# Questions and Answers on an Antibody Interface

Target, a DUF4406 domain-containing protein from Agathobaculum: MKWIYICSPLRGDYEANTAAAIRYCREVAMQGDFPVAPHIYCPRFLDDTKLEERKRGMAIGAELLELCSEVHVYGDYISEGMQAEIRQAEALGIAVRYVRGGRA

Starting design, heavy chain (HC) and light chain (LC), each numbered sequentially from its first residue: VH: QVQLQQSGTELMRPGASVKISCKAFGYTFTEYIINWMKQRPGQGLDWIGYIFAEDGDSTNNRKFKGKATLTVDRSSSTAYMELSSLTSEDSAVYYCARQDLDNGAMDYWGQGTLVTVSA VL: DIVLTQSPTYLAVSLGQRATISCRASESALFNDKLNLHWYQQKPGQPPKLLIYRASTLQSGIPARFSGSGSRTDFTLTINPVETDDVATYYCQQYLKFQYTFGSGTKLEIK

The predicted pose of the binder on its target:
Amino acid sequence: MKWIYICSPLRGDYEANTAAAIRYCREVAMQGDFPVAPHIYCPRFLDDTKLEERKRGMAIGAELLELCSEVHVYGDYISEGMQAEIRQAEALGIAVRYVRGGRA
Amino acid sequence: QVQLQQSGTELMRPGASVKISCKAFGYTFTEYIINWMKQRPGQGLDWIGYIFAEDGDSTNNRKFKGKATLTVDRSSSTAYMELSSLTSEDSAVYYCARQDLDNGAMDYWGQGTLVTVSA
Amino acid sequence: DIVLTQSPTYLAVSLGQRATISCRASESALFNDKLNLHWYQQKPGQPPKLLIYRASTLQSGIPARFSGSGSRTDFTLTINPVETDDVATYYCQQYLKFQYTFGSGTKLEIK
């Protein structure tokens, strides 16, 4: 069972992006792998409009990324936060895979 | 003293795009969130979205998806909002506002920018 | 989205009397034991001005005749006594996570 970090947009259209991330998680899980998606997990208990809570959520995500075998990148637009996750993965030698528009 | 200074009035044609600026003074720009609001004449306030000045991450109201694009220039302490494909429905006053780090309220507002789109 | 329903839309009050403005949220505004509901005043030709944050805390520089109260979904702004300077439109606003909304506004006039 591989741990797959889900790198996808959150901000912008939050509701649509959250729904998309959930679908990506389902796809990974149905293939027998472990989807890791801190960007839809942490907002349940952290308010990232508060700078300290945002920093804590980012730290949680960074630690979880270190435990993953692969990072899967979704979406046409790569936000600054997503770019940072991709750079972290590359620095750690974690495989980065770009996934074009999943099935609806 | 904290101040947000917005760019001046824009007279636009339908189908054009316009970019409104909001320059911050008197505080550390990168430590705050900038919100944008729309207000048509005689009407209430519509929240457009916000942007983190530190890294440019943004959240938009879904009503403005594809209409409004939020950016920042950290070196000039300036937030921007671009409105695309203008119609008469976009004629309004637009405000930027700083969001307080502790209480989440918009404690300082820009003076507003009037955008008028000719019919 | 959390819908904020303000009532009344228009309010006419005699000088020296009490004005009461209601804001009802379609969902609880409570997060981490804090009520994330704010009140703003807007005079014609001016940007909005923060009056009260977190339902009941008066912003610095705002007169004590303004007060706020409420719980979870039902919130009230009170102006007592009403003065001529209070002729304005009042908005409630919530921020819960990433979905900010304003109430439709209440316009206060002097009888």
């Amino acid at each position: 069972m591989k741990w797959i970090y889900i790198c996808s947009p959150l901000r912008g259209d939050y509701e649509a992006n959250t729904a998309a991330a959930i679908r990506y998680c389902r796809e990974v899980a149905m293939q027998g792998d472990f989807p890791v998606a801190p960007h839809i997990y942490c907002p349940r208990f952290l308010d990232d409009t508060k700078l300290e809570e945002r920093k804590r959520g980012m730290a949680i995500g960074a630690e979880l990324l270190e435990l993953c075998s692969e990072v899967h990148v979704y979406g046409d637009y790569i936000s600054e936060g997503m770019q940072a996750e991709i750079r972290q993965a590359e620095a750690l030698g974690i495989a980065v895979r770009y996934v074009r528009g999943g099935r609806a | 003293q904290v101040q947000l200074q917005q760019s001046g009035t824009e007279l636009m044609r339908p189908g054009a795009s316009v970019k409104i600026s909001c320059k911050a003074f008197g505080y550390t720009f990168t430590e705050y969130i900038i919100n944008w609001m729309k207000q048509r004449p005689g009407q209430g306030l519509d929240w457009i979205g916000y942007i983190f000045a530190e890294d440019g991450d943004s959240t938009n109201n879904r009503k403005f998806k594809g209409k409004a694009t939020l950016t920042v220039d950290r070196s000039s302490s300036t937030a921007y909002m671009e409105l695309s494909s203008l119609t008469s429905e976009d004629s309004a006053v637009y405000y930027c506002a700083r969001q307080d780090l502790d209480n989440g309220a918009m404690d300082y507002w820009g003076q507003g920018t009037l955008v008028t789109v000719s019919a | 989205d959390i819908v904020l329903t303000q009532s009344p839309t228009y309010l006419a009050v005699s000088l020296g009397q009490r004005a009461t403005i209601s804001c009802r949220a379609s969902e609880s505004a409570l997060f981490n034991d804090k009520l994330n509901l704010h009140w703003y005043q807007q005079k014609p030709g001016q940007p909005p001005k923060l009056l009260i944050y977190r339902a009941s805390t008066l912003q610095s520089g705002i007169p004590a005749r303004f007060s706020g109260s409420g719980s979870r979904t039902d919130f009230t702004l009170t102006i007592n006594p009403v003065e001529t300077d209070d002729v304005a439109t009042y908005y409630c606003q919530q921020y819960l996570k990433f979905q900010y909304t304003f109430g439709s506004g209440t316009k206060l006039e002097i009888k």

Every structure and every effect on binding described here is computed from models, and none has been tested in the laboratory.

## The light-chain loops and CDR-H3

Problem: The first design carries F to I at position 31 of the LC, in CDR-L1. An aromatic ring gives way to a branched aliphatic chain. Does greasiness alone suffice here?

Solution: Predicted binding is weaker, so the starting design remains the working design. F31 lies against the target's F45, L46 and D47. The model does not place I31 reliably, so its new contacts cannot be read. Losing the flat aromatic surface beside F45 is a likely reason.

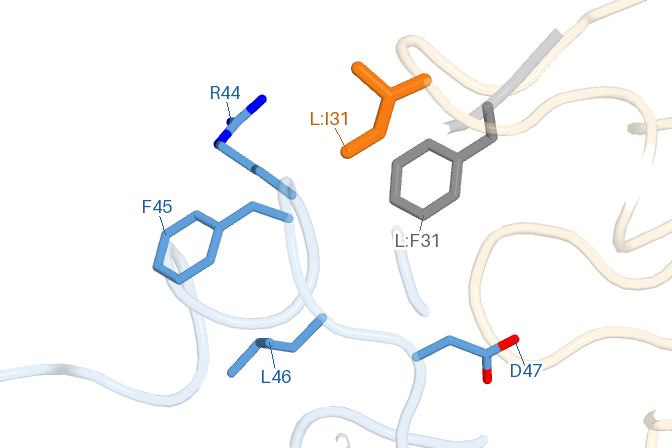
LC F31I, with the old side chain in gray, the new one in orange and the target's R44, F45, L46 and D47 in blue. Here and below, any dashes link polar atoms that lie close in one sampled model; some don't hold up in repeat predictions, and the text doesn't count them.

Problem: Two LC mutations come together: F to N at position 31 in CDR-L1, and F to L at position 98 in CDR-L3. Can the LC give up both rings?

Solution: This pair is expected to reduce affinity greatly, and the working design is unchanged. F31 covers the target's F45, L46 and D47, while F98 covers its L10, Y14, P43 and D48. Neither replacement has a dependable modelled position. Two aromatic surfaces vanish at once, which probably hurts, but the design cannot show how much each mutation contributes.

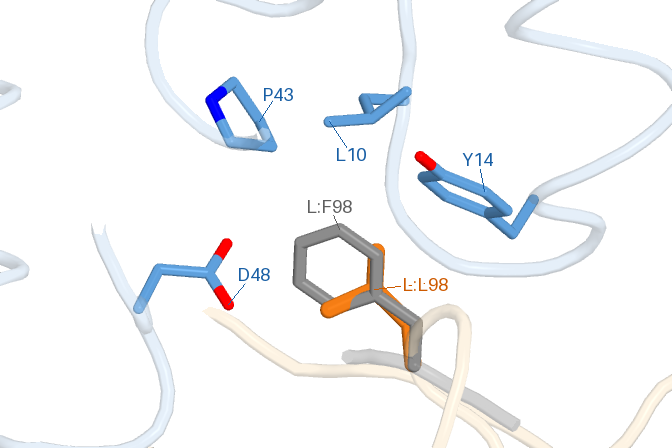
LC F98L beside the target's L10, Y14, P43 and D48.

Problem: In CDR-H3, D to S at position 102 of the HC swaps an acid for a small, neutral, polar residue. Does the negative charge matter?

Solution: It seems to, since predicted binding is weaker and the mutation is not kept. D102 sits only at the edge of contact with the target's K50, and S102 has no reliable modelled placement. Loss of a negative charge near a lysine is a plausible cause, though such slight contact makes it a cautious one.

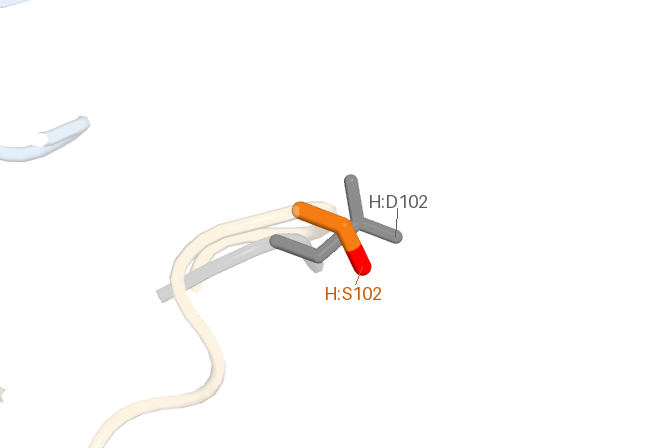
HC D102S, with no target residue close enough to be drawn.

Problem: Back in CDR-L1, the next design has F to R at position 31 of the LC. Could a long, positively charged chain do the work of the ring?

Solution: No gain appears: the mutation is expected to reduce affinity, and F31 stays. The phenylalanine packs against the target's F45, L46 and D47. An arginine might in principle attract D47, but the model gives it no trustworthy position. A charged chain is probably a poor substitute for an aromatic ring next to F45 and L46.

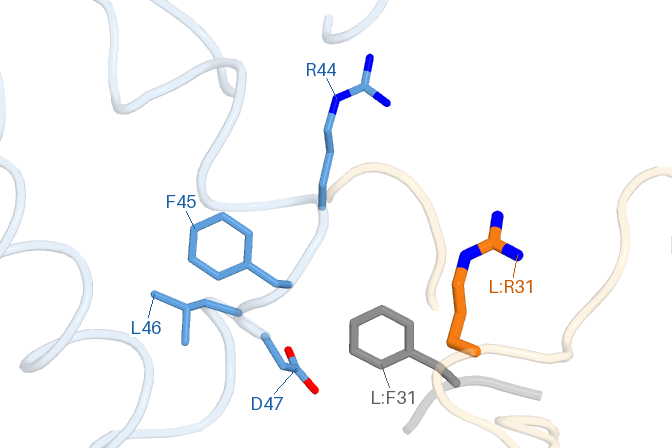
LC F31R near the target's R44, F45, L46 and D47.

Problem: What if the ring is kept? F to Y at position 31 of the LC adds just one hydroxyl group.

Solution: Even this small change gives weaker predicted binding, and the working design carries on with F31. The old contacts are again with the target's F45, L46 and D47, and the pose of Y31 is too uncertain to interpret. Aromaticity alone is evidently not enough in the model; the added polar group may be unwelcome on this largely greasy surface.

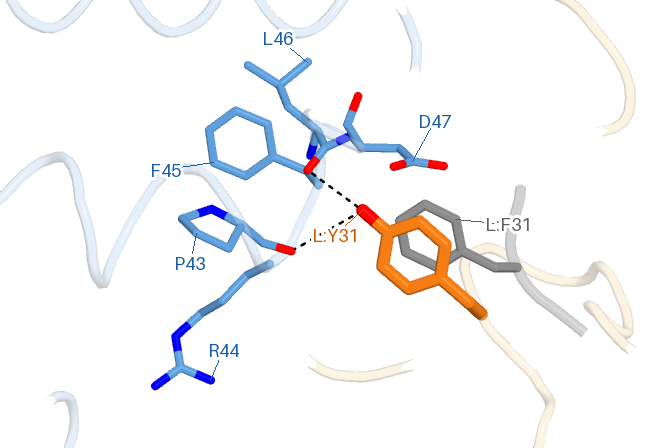
LC F31Y near the target's P43, R44, F45, L46 and D47.

## CDR-L2, CDR-H2 and their neighbours

Problem: In CDR-L2, R to N at position 54 of the LC replaces a long positive side chain with a short neutral one. Is the charge useful?

Solution: Predicted binding is stronger without it, and this becomes the working design. R54 lies near the target's K50, which is also positive, whereas N54 makes no lasting contact with the target. Relief from repulsion between like charges is one possible reason, not a settled one.

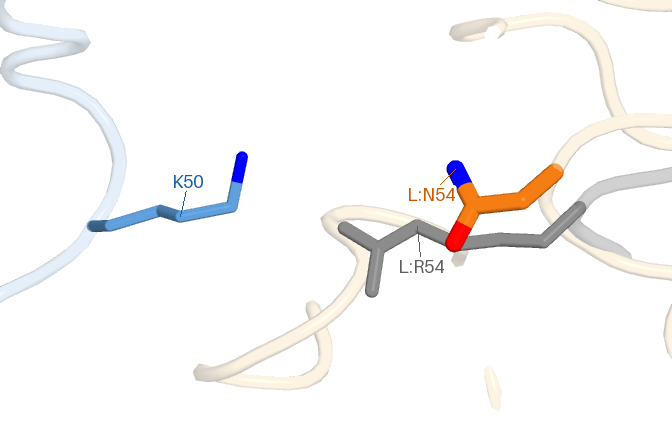
LC R54N near the target's K50.

Problem: In CDR-H2, the design takes F to H at position 52 of the HC. The ring becomes smaller and polar. Is that a loss or a gain?

Solution: It is expected to enhance affinity by a large margin, and H52 joins the working design. F52 packs against the target's R54. H52 keeps that contact, adds packing on T49, and its side chain hydrogen-bonds to the backbone of D48. Nearby, HC Y50 gains a hydrogen bond to D48, HC E54 packs on L51 and HC R62 packs on D13. A ring that can also hydrogen-bond probably suits this polar patch better.

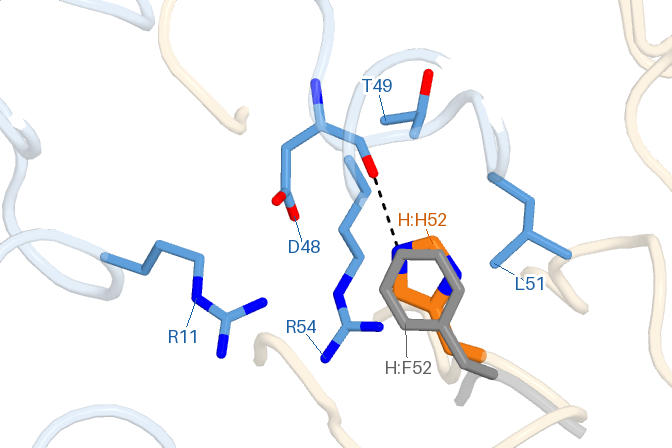
HC F52H among the target's R11, D48, T49, L51 and R54.

Problem: N to R at position 36 of the LC, in CDR-L1, puts a long positive chain where a modest polar one had been. Will it find a partner?

Solution: It finds one, yet predicted binding is far weaker, and the mutation is dropped. N36 has no steady contact with the target; R36 forms a salt bridge with the target's D47 but also crowds its positive K50. Around it, HC H52 gains hydrogen bonds to D48 and R54 but loses its packing on T49. HC Y50 loses its hydrogen bond to D48, and LC Y100 its packing on T49. The new salt bridge probably does not repay this disturbance.

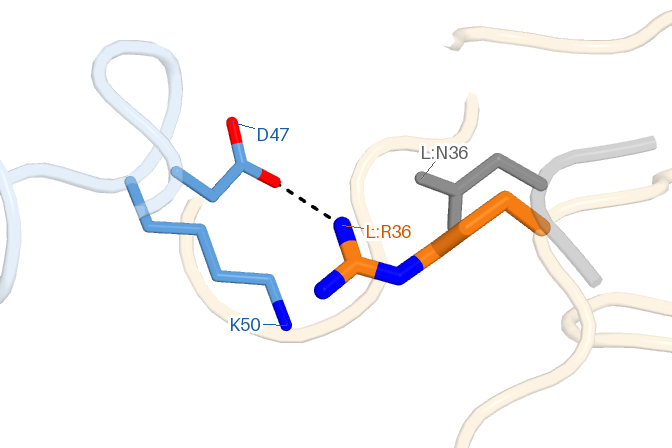
LC N36R near the target's D47 and K50.

Problem: Two mutations arrive together: Q to N at position 99 of the HC, in CDR-H3, and N to R at position 54 of the LC, which restores the original arginine. What does the pair do?

Solution: Predicted binding is stronger, and both enter the working design. The contacts do not explain why. Q99 gives up a hydrogen bond to the target's T49, N99 makes no steady contact, and R54 returns to the neighbourhood of the like-charged K50. Nothing here separates the two effects.

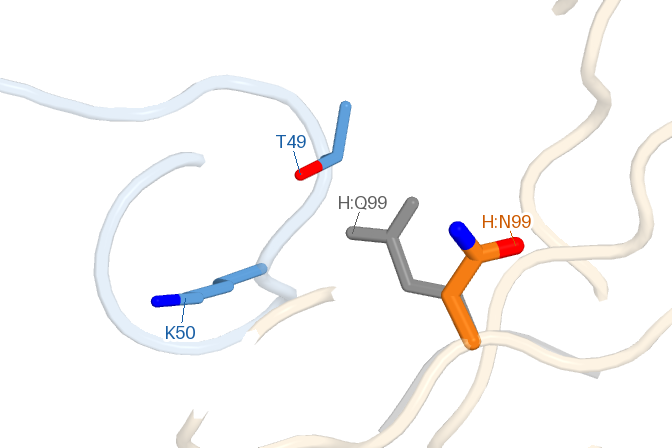
HC Q99N near the target's T49 and K50.

Problem: In CDR-H2, Y to R at position 50 of the HC exchanges an aromatic residue for a positive one. The target has acids nearby; is that enough?

Solution: It is not, as affinity is expected to fall sharply, and Y50 is retained. Y50 hydrogen-bonds to the target's D48 and packs on T49. R50 makes a salt bridge with D48 but sits close to the target's positive R11. HC H52 also loses its hydrogen bond to the D48 backbone and its packing on T49, despite gaining a hydrogen bond to R54. Losing the aromatic contact is a likely part of the cost.

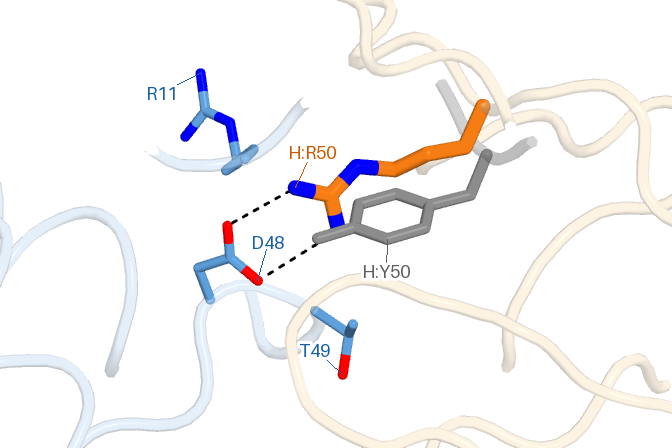
HC Y50R near the target's R11, D48 and T49.

## CDR-H3, CDR-H2 and CDR-L3

Problem: D to E at position 102 of the HC, in CDR-H3, keeps the negative charge and lengthens the side chain. Does length matter?

Solution: Apparently very little: predicted binding is about the same, and the working design keeps D102. Both residues use their own backbone to hydrogen-bond to the target's K50. With charge and backbone contact preserved, a neutral result is reasonable.

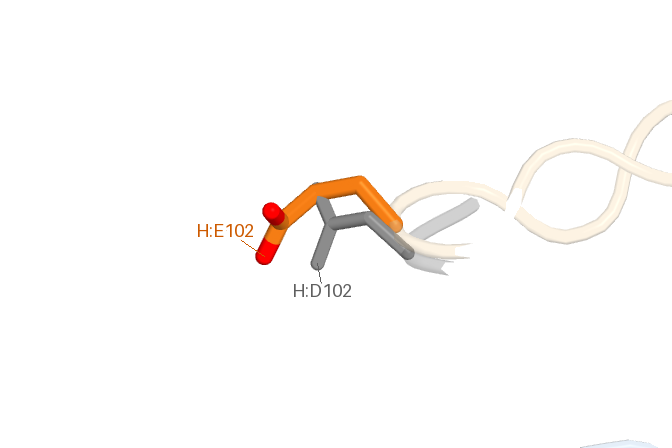
HC D102E, with no target residue close enough to be drawn.

Problem: E to M at position 54 of the HC, in CDR-H2, removes a charge but keeps a fairly long chain. Is the acid needed?

Solution: Not according to the model, which predicts essentially unchanged binding; the mutation is not adopted. E54 packs on the target's L51 and forms a salt bridge with K55. M54 loses the salt bridge but keeps the packing, which may be enough to hold affinity level.

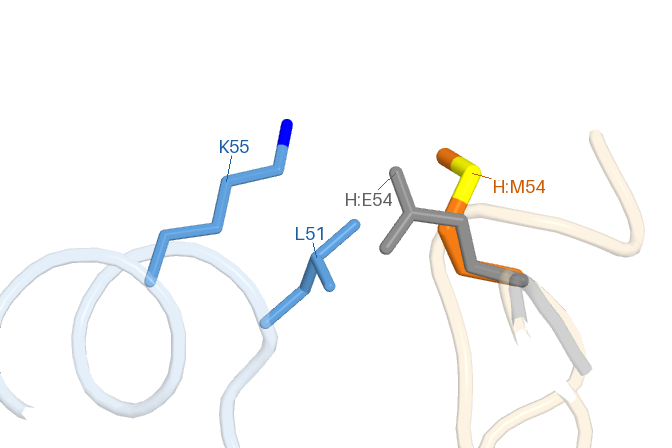
HC E54M near the target's L51 and K55.

Problem: In CDR-L3, Y to T at position 100 of the LC trims a large aromatic side chain to a small one. Does the interface notice?

Solution: Hardly, since affinity is expected to stay level, and Y100 remains in the working design. Y100 packs on the target's T49, while T100 has no steady contact. That packing therefore seems to contribute little.

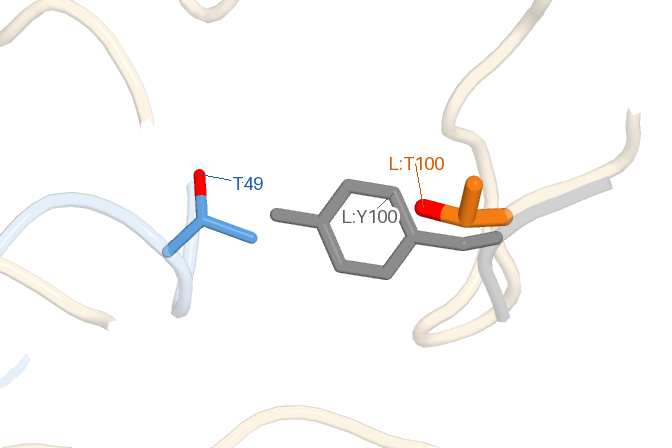
LC Y100T near the target's T49.

Problem: The next design pairs L to P at position 101 of the HC, in CDR-H3, with Y to H at position 100 of the LC. Can the two loops absorb both?

Solution: Predicted binding is weaker, so neither is kept. Both L101 and P101 merely skirt the target's K50, and H100 touches T49 more lightly than Y100 does. HC D102 loses its backbone hydrogen bond to K50, and LC R54 no longer sits near that lysine. Proline's rigidity may disturb CDR-H3, but the pair leaves the cause open.

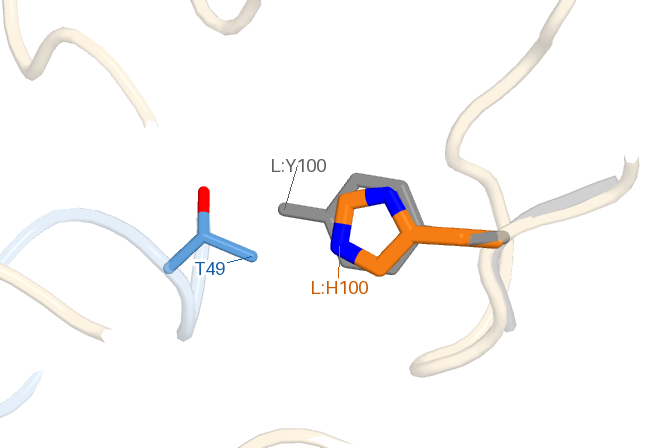
LC Y100H near the target's T49.

## CDR-L3 with its partners, CDR-L2 and CDR-H2

Problem: Two charged residues enter at once: G to R at position 104 of the HC, in CDR-H3, and F to E at position 98 of the LC, in CDR-L3. Do new charges compensate for a lost ring?

Solution: They do not; affinity is expected to drop severely, and the working design stands. R104 gains packing and a salt bridge with the target's D47. F98, however, packs on L10, R11, Y14, P43 and D48, whereas E98 retains only Y14 and lies near the like-charged D48. LC K97 gains packing on E15, and LC F31 loses D47. Replacing a broad aromatic contact with an acid beside an acid is a likely problem, though the two mutations are not separated.

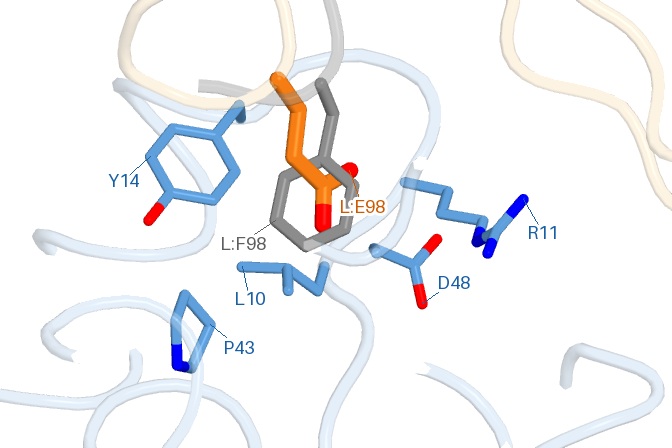
LC F98E near the target's L10, R11, Y14, P43 and D48.

Problem: Two LC mutations follow: F to K at position 31 in CDR-L1, and Y to L at position 95 in CDR-L3. Can hydrogen bonds and a simpler greasy chain take over?

Solution: Predicted binding is much weaker, and both are rejected. F31 packs on the target's R44, F45, L46 and D47; K31 instead hydrogen-bonds through its side chain to the backbone of P43 and L46. L95 still packs on T49, as Y95 does. The lost aromatic packing at position 31 is a reasonable suspect, but the share of each mutation is unknown.

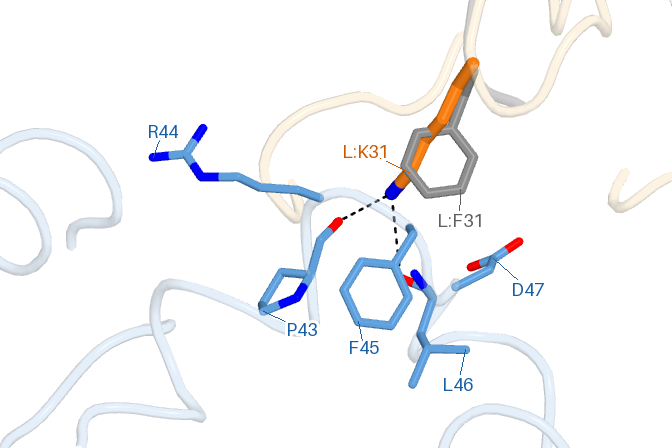
LC F31K near the target's P43, R44, F45, L46 and D47.

Problem: R to L at position 54 of the LC, in CDR-L2, makes this site neutral and greasy. Does removing the charge help in the present background?

Solution: Binding is predicted to be about the same, and R54 stays. The arginine lies near the target's like-charged K50; L54 makes no steady contact. Any repulsion from K50 therefore appears to cost little here.

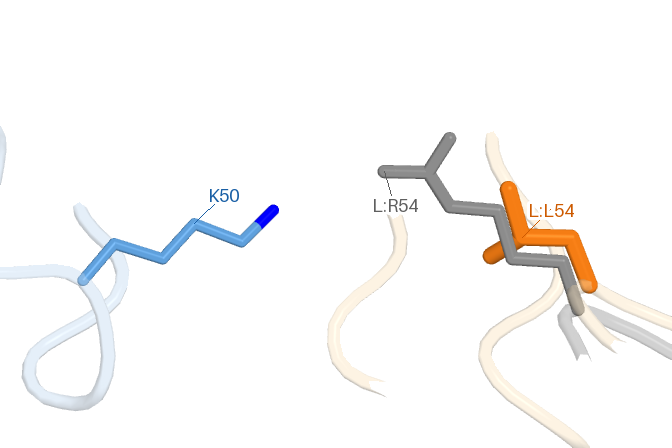
LC R54L near the target's K50.

Problem: Y to N at position 50 of the HC, in CDR-H2, keeps some polarity but removes the ring. Is polarity sufficient?

Solution: The mutation is expected to reduce affinity greatly, so Y50 is kept. N50 loses both the hydrogen bond to the target's D48 and the packing on T49. HC H52 also loses its packing on T49, and HC D57 its packing on R54. The small side chain probably cannot fill the tyrosine's role.

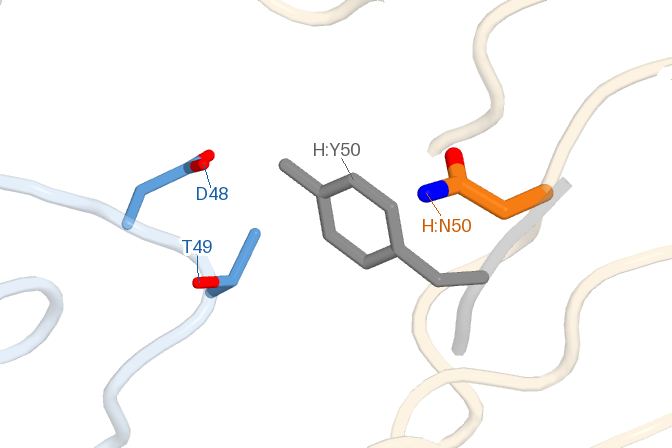
HC Y50N near the target's D48 and T49.

The best design overall is the working design left at this point. It differs from the start by F to H at position 52 and Q to N at position 99, both in the HC, and its predicted binding is far stronger: VH: QVQLQQSGTELMRPGASVKISCKAFGYTFTEYIINWMKQRPGQGLDWIGYIHAEDGDSTNNRKFKGKATLTVDRSSSTAYMELSSLTSEDSAVYYCARNDLDNGAMDYWGQGTLVTVSA VL: DIVLTQSPTYLAVSLGQRATISCRASESALFNDKLNLHWYQQKPGQPPKLLIYRASTLQSGIPARFSGSGSRTDFTLTINPVETDDVATYYCQQYLKFQYTFGSGTKLEIK

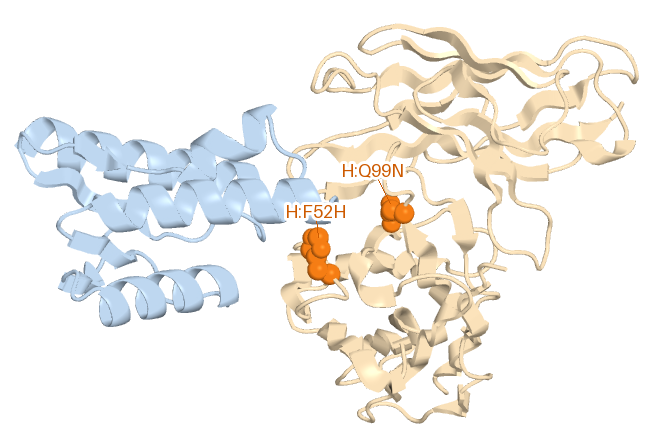
The whole final complex, with the target in pale blue, the binder in pale orange and the side chains that differ from the start as orange spheres.

## What this target wants from a binder

The predictions favor an unmodified phenylalanine at LC position 31, against the target's F45 and L46: isoleucine, arginine and even tyrosine each do worse there alone. They also favor phenylalanine at LC position 98, though both replacements were tried only alongside other mutations.

On the HC, position 50 wants tyrosine, which combines a ring with a hydrogen bond to D48; arginine and asparagine both fail badly in the model. Position 52 favors histidine over phenylalanine. Position 102 favors an acid, with aspartate and glutamate about equal and serine worse.

Other sites are more forgiving. HC position 54 accepts glutamate or methionine, and LC position 100 accepts tyrosine or threonine. LC position 54 depends on its surroundings, so its charge offers no firm rule. The benefit of N99 in the HC remains unseparated from the change made with it.

What the predictions advise against is trading aromatic contacts for charge, or adding a long positive chain at LC position 36. A new salt bridge does not guarantee a gain: at HC position 50 and LC position 36, one forms while predicted binding falls sharply.